User: The target is large ribosomal subunit protein bL25 (rplY) from Marinomonas sp.: MSLSINAVARTQEGKGASRRLRNEGLVPAVIYGGETAPVSISFKDNELLKAVGTPGFLTGLVEVTVEGKTEQVLVKALQRHPSTGAVMHMDLQRAQADKAITTRVPLSFINAAQSEGVSKQGGRLTVESKLAEVRCLPANLPEVLTVDVIKGQLDQIFHLSDVILPEGVELVSLLKGEDHDQPIARIGKSKR

The starting antibody Fv, numbered sequentially along its heavy (H:) and light (L:) chains, is: VH: QVQLVQSGAEVKKPGASVKLSCKASGYTFTKYYINWVRQAPGKGLEWIARINPNSGKTYYNEKFKGRATLTADKSTSTAYMQLSSLRSEDTAVYFCARDTYYYDSGLYDEYFDYWGQGTTVTVSS VL: DIVMTQSPSSLSASVGDRVTITCKASQDISSYVAWYQQKPGKAPKALIYAASSLQSGVPDRFTGSGSGTDFTLTISSLQPEDFADYFCQQYYDTPYTFGGGTKVEIK

Predicted complex (target, then binder):
Amino acid sequence: MSLSINAVARTQEGKGASRRLRNEGLVPAVIYGGETAPVSISFKDNELLKAVGTPGFLTGLVEVTVEGKTEQVLVKALQRHPSTGAVMHMDLQRAQADKAITTRVPLSFINAAQSEGVSKQGGRLTVESKLAEVRCLPANLPEVLTVDVIKGQLDQIFHLSDVILPEGVELVSLLKGEDHDQPIARIGKSKR
Amino acid sequence: QVQLVQSGAEVKKPGASVKLSCKASGYTFTKYYINWVRQAPGKGLEWIARINPNSGKTYYNEKFKGRATLTADKSTSTAYMQLSSLRSEDTAVYFCARDTYYYDSGLYDEYFDYWGQGTTVTVSS
Amino acid sequence: DIVMTQSPSSLSASVGDRVTITCKASQDISSYVAWYQQKPGKAPKALIYAASSLQSGVPDRFTGSGSGTDFTLTISSLQPEDFADYFCQQYYDTPYTFGGGTKVEIK
């Protein structure tokens, strides 16, 4: 059900220690947040590579086991080697069931081809934002948020307020008021 | 270059009102929010409200709703805050500050990059 | 309201010291944190925004870090002009709220 991965605690920190860990096939990471102090950990490179390739690992809740203790975490930052793409470092935030989290969730725009703007008026959907920042309890974290553009007309602009929100999920930008209802997509004239 | 110049010190009795001004220069006044923040003597900072000078739309800290009123005059590039029903607890230095938010960009942070010099309001019997 | 718990409330330090100030938010606020410096009788001055981005004109001895709930301002080598009050601020949601402040005094 939930994604999981094992990690080991590390006492070696700093730039030199991190380089030595990577040379031994380990990826340094930090778990922070919640009621306890940050914990330095490492993952086996091959296990992390497999996990990162698993859908939902980077965008959802993950169970990390360190010395027999399991914590729910969210991947907040990931550093990759520019030439190899190998994960070099990860930042993980503790998720507590009764505390809201903030993270970015993918947007899915549906029904563009069936809209009048696209099908009858020569328009094309241009996506301007692929992610939206949400606040919710961990149990309410969606994998994706949907924007239904079926009623879209030529020259129409879609905004954050057009996102279909599951119960318990809020858009962070809209917490600040209606003039933060930013554009996320538009139907414009097709390029010829 | 960017400047926010505030009106002078005020001494008021309890129950009175005060209207503070904040004149902006060196930038396009209507493109940035103006926030009001106060600091009681020896205390921390407390956000009061913000105004969009272009639309006149306001957002108030609930603690001040009903007592604080923000306005802006585009022609003079001046923001105003009126605080009514003054009490001794309202004795503070009041700052205006420019918010870095730039509507239509959608990506700018909303911290306070430029502050006025502050206006001291003293409320005493 | 989002509570910003800042520590320490004061510290004594010498020129050249490394100084660390922390803020903890009562909920996840992503990176919507700014740090301000305030000298007596003066308005606050922005140092750091977005938790770690350095404001233009601010010396690089000031660094910010953190995301989510735990944030840190570090002064790598304290200078005479750095003796001041420091405040964190969240701008994630209204009302915008500030930490209680940290007074950095000369030892």
């Amino acid at each position: 059900m939930s994604l999981s991965i094992n990690a080991v605690a590390r006492t070696q920190e700093g730039k030199g220690a991190s380089r030595r860990l990577r040379n031994e096939g380990l990826v340094p990471a930090v778990i922070y947040g919640g009621e306890t102090a940050p914990v330095s950990i490492s993952f086996k490179d091959n296990e992390l590579l497999k996990a990162v390739g698993t859908p939902g690992f980077l965008t959802g809740l993950v169970e990390v086991t360190v010395e027999g203790k399991t914590e729910q975490v969210l991947v907040k930052a990931l550093q990759r080697h520019p030439s190899t793409g190998a994960v070099m470092h990860m930042d993980l935030q503790r998720a507590q069931a009764d505390k809201a989290i903030t993270t970015r969730v993918p947007l899915s725009f549906i029904n563009a081809a069936q809209s009048e703007g696209v099908s009858k008026q020569g328009g094309r959907l241009t996506v301007e934002s692929k992610l939206a920042e949400v606040r919710c309890l961990p149990a309410n974290l969606p994998e994706v948020l949907t924007v239904d553009v079926i009623k879209g007309q030529l020259d129409q602009i879609f905004h954050l307020s057009d996102v279909i929100l599951p119960e318990g999920v809020e858009l962070v930008s809209l917490l600040k008021g209606e003039d933060h209802d930013q554009p996320i997509a538009r139907i414009g004239k097709s390029k010829r | 270059q960017v400047q926010l110049v505030q009106s002078g010190a005020e001494v008021k009795k309890p129950g009175a009102s005060v209207k503070l001004s904040c004149k902006a220069s060196g930038y396009t006044f209507t493109k940035y929010y103006i926030n009001w923040v106060r600091q009681a003597p020896g205390k921390g900072l407390e956000w009061i409200a913000r105004i969009n000078p272009n639309s006149g739309k306001t957002y108030y800290n609930e603690k001040f709703k009903g007592r604080a009123t923000l306005t802006a005059d585009k022609s003079t590039s001046t923001a105003y805050m009126q605080l009514s029903s003054l009490r001794s607890e309202d004795t503070a230095v009041y700052f205006c500050a420019r918010d870095t938010y730039y509507y239509d960009s959608g990506l700018y942070d909303e911290y306070f990059d430029y502050w006025g010099q502050g206006t001291t309001v003293t409320v005493s019997s | 309201d989002i509570v910003m718990t800042q520590s320490p409330s004061s510290l004594s330090a010498s020129v050249g010291d490394r100084v660390t100030i922390t803020c903890k938010a009562s909920q996840d606020i992503s990176s919507y944190v700014a740090w301000y410096q305030q000298k007596p009788g003066k308005a606050p001055k922005a140092l750091i925004y977005a938790a770690s981005s350095l404001q233009s004109g601010v010396p690089d001895r000031f660094t910010g870090s953190g995301s989510g709930t735990d944030f840190t301002l570090t002064i790598s080598s304290l200078q005479p002009e750095d003796f001041a009050d420091y405040f964190c601020q969240q701008y994630y949601d209204t009302p915008y709220t500030f930490g209680g402040g940290t007074k950095v005094e000369i030892k």

Model: All structures and binding outcomes here are predictions, untested by experiment.

User: What does L:Q27K/L:D28Q do?

Model: It ranks just as poorly as the start, which remains the incumbent. With or without these CDR-L1 substitutions, the antibody cannot be placed reliably on the target, so there are no contacts to compare.

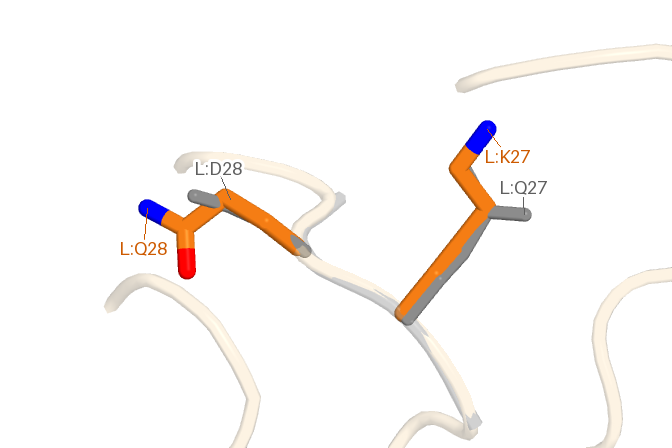
L:Q27K/L:D28Q is shown with no target residue nearby; close-ups use gray for old side chains, orange for new ones and blue for the target. Dashes in these pictures mark polar contacts in a single prediction; some don't hold up in repeat predictions, and the text doesn't count them.

User: What about H:Y103W/L:Y91S?

Model: This variant ranks far higher and becomes the incumbent. A defined pose emerges, with the backbone of L:Ser91 in CDR-L3 hydrogen bonding to target Lys176, while H:Trp103 in CDR-H3 has no consistent contact. Removing the ring at L:91 may make room for the lysine, though neither substitution is tested alone.

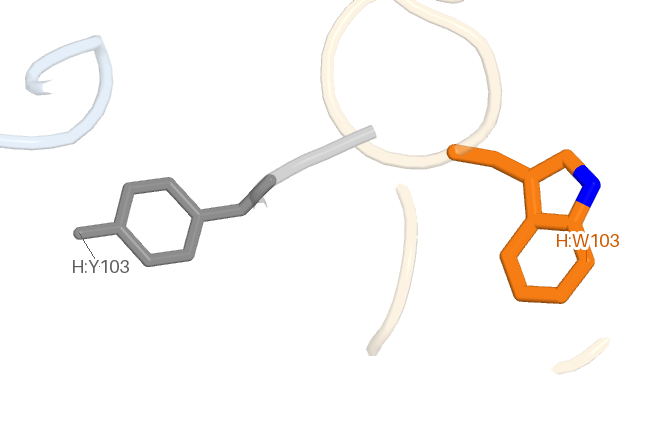
H:Y103W is shown with no target residue close enough to draw.

User: How does H:R50Y/H:Y101H/H:Y108Q/L:Y32K fare?

Model: It is predicted to be severely damaging and is dropped. In the incumbent, H:Arg50 hydrogen bonds to the backbone of target Lys176, H:Tyr101 rests against target His180 and Gln182, and H:Tyr108 and L:Tyr32 both hydrogen bond to target Glu133. Replacing all four leaves no reliable pose, and the blame cannot be divided.

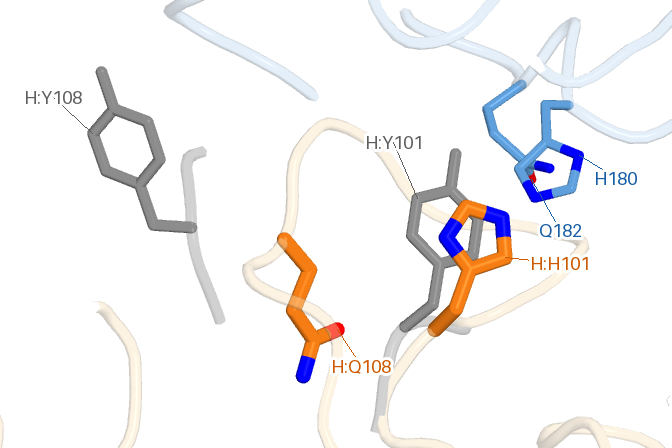
H:Y101H/H:Y108Q is shown with target His180 and Gln182.

User: And H:S55R/H:W103Y/H:D109P?

Model: These substitutions are predicted to be tolerated, and the incumbent stays. None of the three positions steadily engages the target before or after. Elsewhere, L:Asp28 gains packing against target Ile101, while hydrogen bonds to the target backbone at Glu178 and Asp179 disappear.

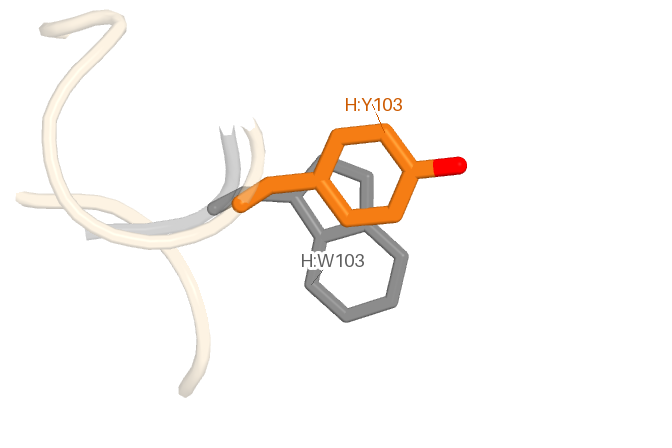
H:W103Y is shown with no target residue in range.

User: What happens with H:Y33N/H:Y101L/H:L107Q/H:E110H?

Model: The variant ranks far lower and is discarded. In the incumbent, H:Tyr33, H:Tyr101 and H:Glu110 all pack around target His180. H:Tyr33 also hydrogen bonds to target Asp179, and H:Glu110 forms a salt bridge with target Lys176. Losing two rings and a negative charge plausibly releases this loop, which would explain why the pose becomes uncertain.

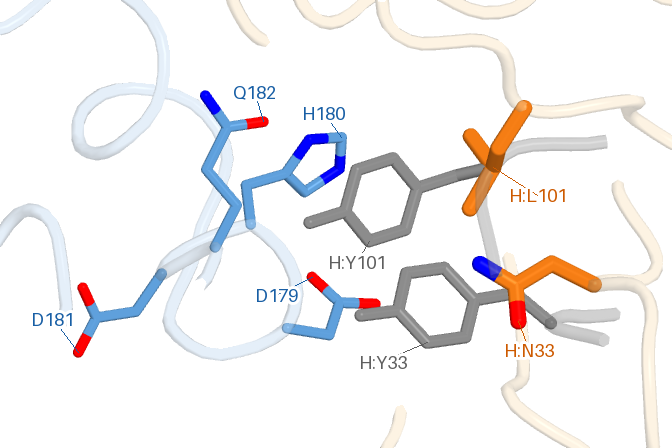
H:Y33N/H:Y101L is shown with target Asp179, His180, Asp181 and Gln182.

User: What about H:Y102T/H:W103Y/H:G106S/H:L107G/H:D109P?

Model: It ranks higher, and all five CDR-H3 substitutions carry forward. Where tryptophan had no lasting contact, the restored H:Tyr103 hydrogen bonds to target His159 and the Asp181 backbone, and packs against Asp181 and Pro183. H:Ser106 grazes target Gln182, while the other three have no steady partner.

H:W103Y/H:D109P produced no such tyrosine contacts alongside H:S55R. The changes at H:102, H:106 and H:107 may therefore reshape the loop so that the ring can reach the target.

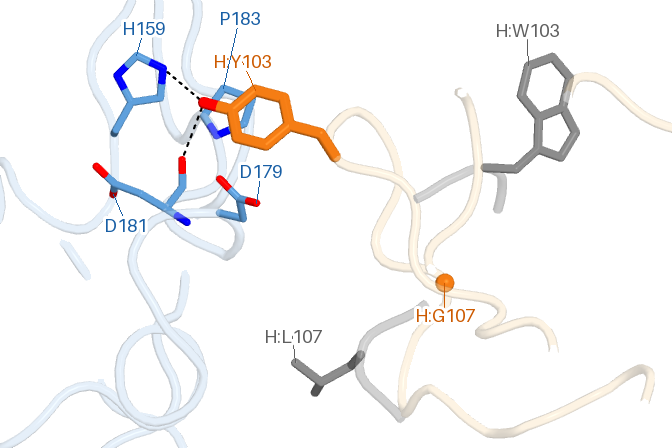
H:W103Y/H:L107G is shown with target His159, Asp179, Asp181 and Pro183.

User: How does H:Y101Q/L:D28H/L:D93Y compare?

Model: It ranks far lower, so the incumbent holds. H:Tyr101 had packed against target His180, L:Asp28 had hydrogen bonded to target Gln93 and the Thr102 backbone, and L:Asp93 had formed a salt bridge with target Arg135. No dependable pose remains, perhaps because removing the ring and both carboxylates disturbs the two chains' contacts at once.

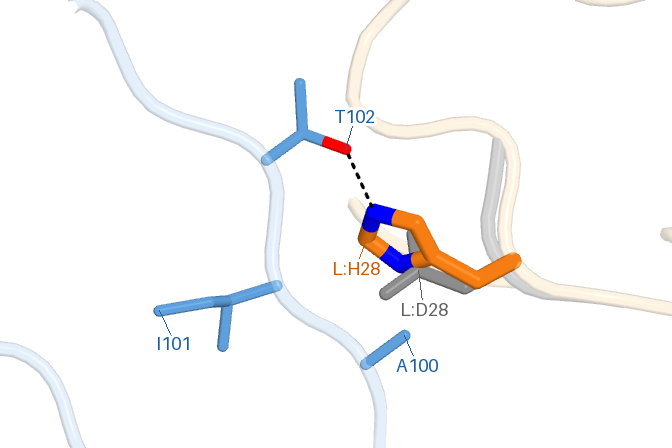
L:D28H is shown with target Ala100, Ile101 and Thr102.

User: And H:Y101W/L:Y92W/L:D93E?

Model: This combination is predicted to be highly damaging and is not kept. Each substitution preserves its chemical class, yet the pose becomes unreliable. Besides the contacts of H:Tyr101 and L:Asp93, it puts at risk those of L:Tyr92, which sits among target Thr102, Arg135, Val172 and Leu175 and hydrogen bonds to Thr102. Tryptophan is bulkier and lacks the hydroxyl, so it may fit poorly there.

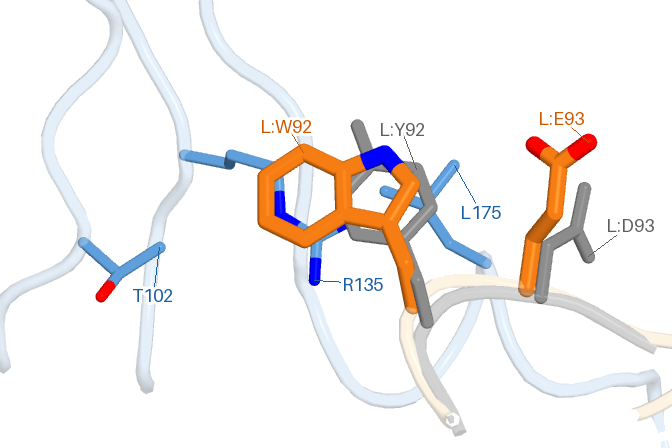
L:Y92W/L:D93E is shown with target Thr102, Arg135 and Leu175.

User: What does H:Y101W/L:S31D/L:D93E do?

Model: It is predicted to be advantageous and takes over as incumbent. H:Trp101 gives up tyrosine's hydrogen bond to the target Asp179 backbone, but its broader ring covers Gln182 as well as His180. L:Glu93 keeps the salt bridge to target Arg135 and the packing against Leu175, and neighbouring L:Thr94 gains hydrogen bonds to that leucine's backbone. L:Asp31 has no steady contact.

No single substitution can be credited. Two of them also occur in the previous variant, however, which suggests that L:Y92W caused that loss, although a compensating effect of L:S31D here is possible.

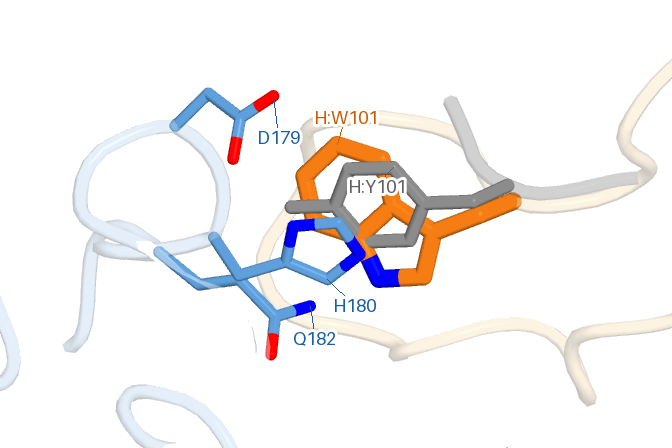
H:Y101W is shown with target Asp179, His180 and Gln182.

User: What about H:D104E/H:S105P?

Model: The ranking is essentially unchanged, and the pair is not adopted. In CDR-H3, H:Glu104 gains a backbone hydrogen bond to target Gln182, and H:Pro105 skims more of the surface than serine did. H:Tyr103 meanwhile loses its bond to target His159, so gains and losses may cancel.

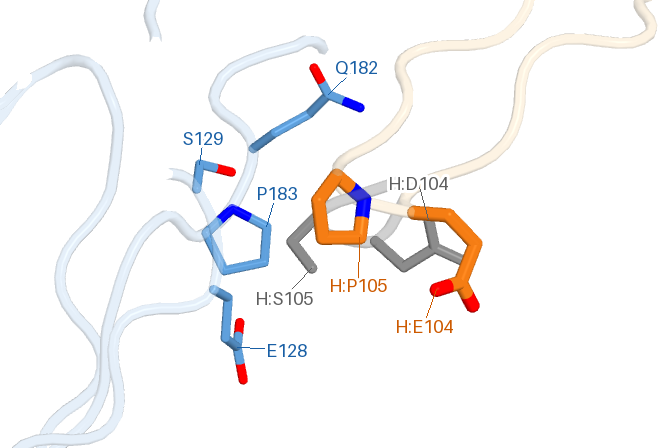
H:D104E/H:S105P is shown with target Glu128, Ser129, Gln182 and Pro183.

User: And H:D104N/H:S105P/L:D31N?

Model: It ranks about level with the incumbent, which stays. H:Asn104 and H:Pro105 only brush the target, and L:31 still has no regular partner. H:Arg50 gains a hydrogen bond to target His180, but H:Tyr103 loses both of its own, suggesting another exchange of contacts without net benefit.

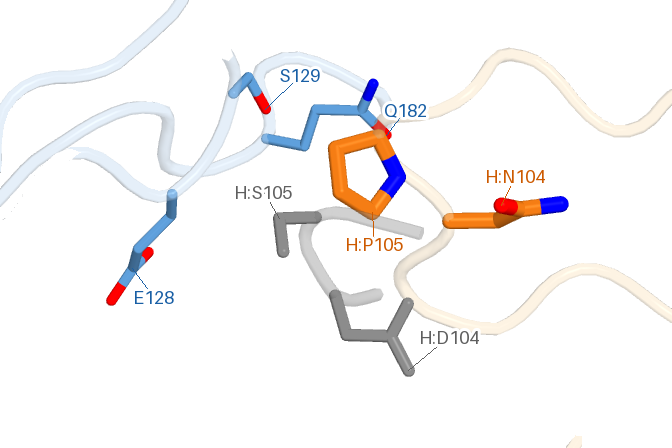
H:D104N/H:S105P is shown with target Glu128, Ser129 and Gln182.

User: How does L:Y32K fare alone?

Model: It is predicted to be tolerated, without displacing the incumbent. This CDR-L1 tyrosine hydrogen bonds to target Glu133 and packs against it and Val172. Lysine forms a salt bridge with Glu133 instead, which may offset the lost packing. The earlier large loss involving L:Y32K thus probably depended on the accompanying heavy-chain substitutions, though the background differed.

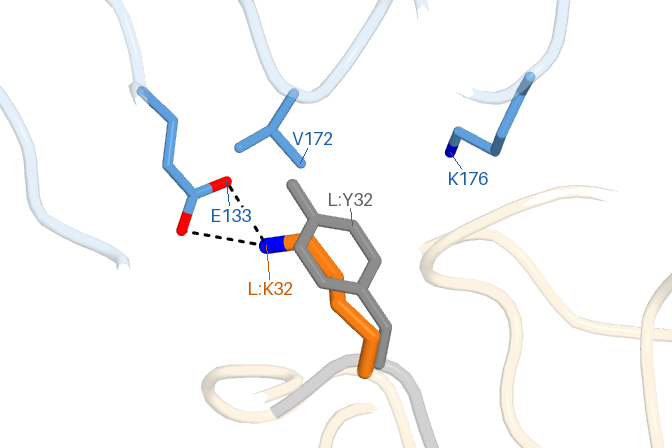
L:Y32K is shown with target Glu133, Val172 and Lys176.

User: What happens with H:S106P/H:Y108F/L:D31N?

Model: This variant ranks about the same and is set aside. H:Pro106 packs against target Gln182, which serine only grazed, while L:Asp28 loses its packing against target Ile101. L:31 and H:108 have no steady contact before or after, so the hydroxyl at H:108 appears dispensable in this version of the loop.

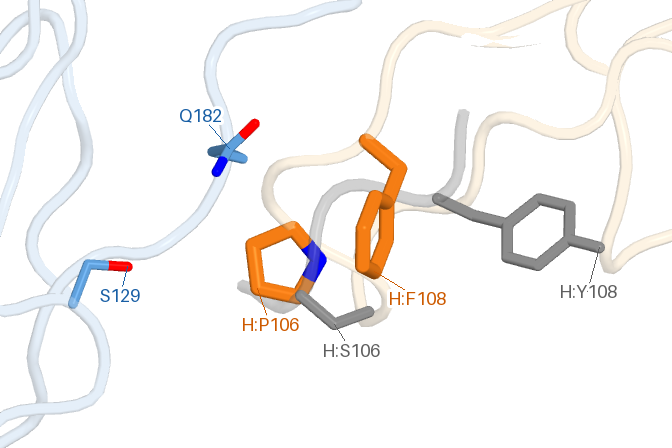
H:S106P/H:Y108F is shown with target Ser129 and Gln182.

User: And H:N52H/L:D31N?

Model: The pair is predicted to be tolerated, leaving the incumbent in place. Neither position holds a target contact before or after. Elsewhere, H:Ser105 gains a hydrogen bond to target Gln182, while bonds to target Leu175, Lys176 and Asp179 are lost. The contacts do not explain why this costs so little.

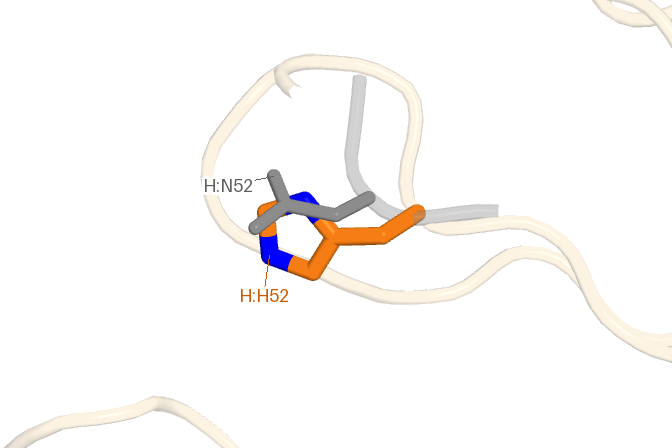
H:N52H is shown with no target residue nearby.

User: Which design is best overall, and what does this target want?

Model: The best is the incumbent established by H:Y101W/L:S31D/L:D93E: VH: QVQLVQSGAEVKKPGASVKLSCKASGYTFTKYYINWVRQAPGKGLEWIARINPNSGKTYYNEKFKGRATLTADKSTSTAYMQLSSLRSEDTAVYFCARDTWTYDSSGYPEYFDYWGQGTTVTVSS VL: DIVMTQSPSSLSASVGDRVTITCKASQDISDYVAWYQQKPGKAPKALIYAASSLQSGVPDRFTGSGSGTDFTLTISSLQPEDFADYFCQQSYETPYTFGGGTKVEIK

It differs from the start by H:Y101W/H:Y102T/H:G106S/H:L107G/H:D109P and L:S31D/L:Y91S/L:D93E. It ranks far higher than the start, and its interface is predicted with moderate confidence.

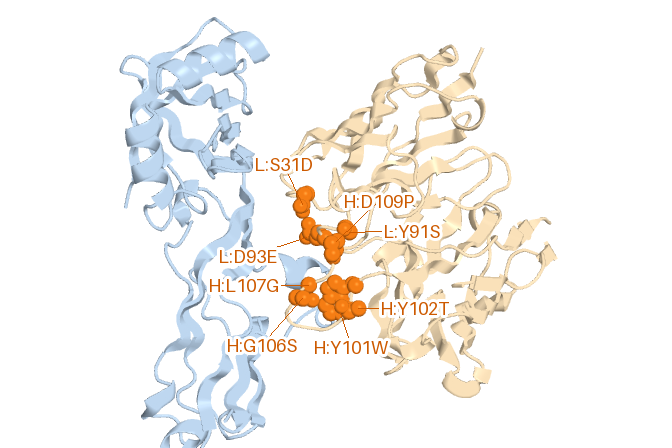
The final complex shows the target in pale blue and the binder in pale orange, with side chains that differ from the start as orange spheres.

The predictions favor a binder that surrounds the target stretch from Leu175 to Pro183. On the heavy chain, that means aromatic rings at H:33 and H:101 against target His180, and a tyrosine at H:103 positioned to reach target His159 and Asp181. Charged side chains complete this side: H:Arg50 and H:Lys57 pair with target Asp179 and Glu178, and H:Glu110 lies against target Lys176 and His180.

On the light chain, they favor a small serine at L:91, tyrosine at L:92, an acid at L:93 facing target Arg135, and L:Thr94 along the target Leu175 backbone. L:Asp28 holds target Thr102, and either tyrosine or lysine at L:32 can partner target Glu133.

The predictions argue against removing several of these rings and charges together, and probably against enlarging L:Tyr92. The substitutions tried at H:52, H:55, H:104 and H:105 bring little predicted gain or loss.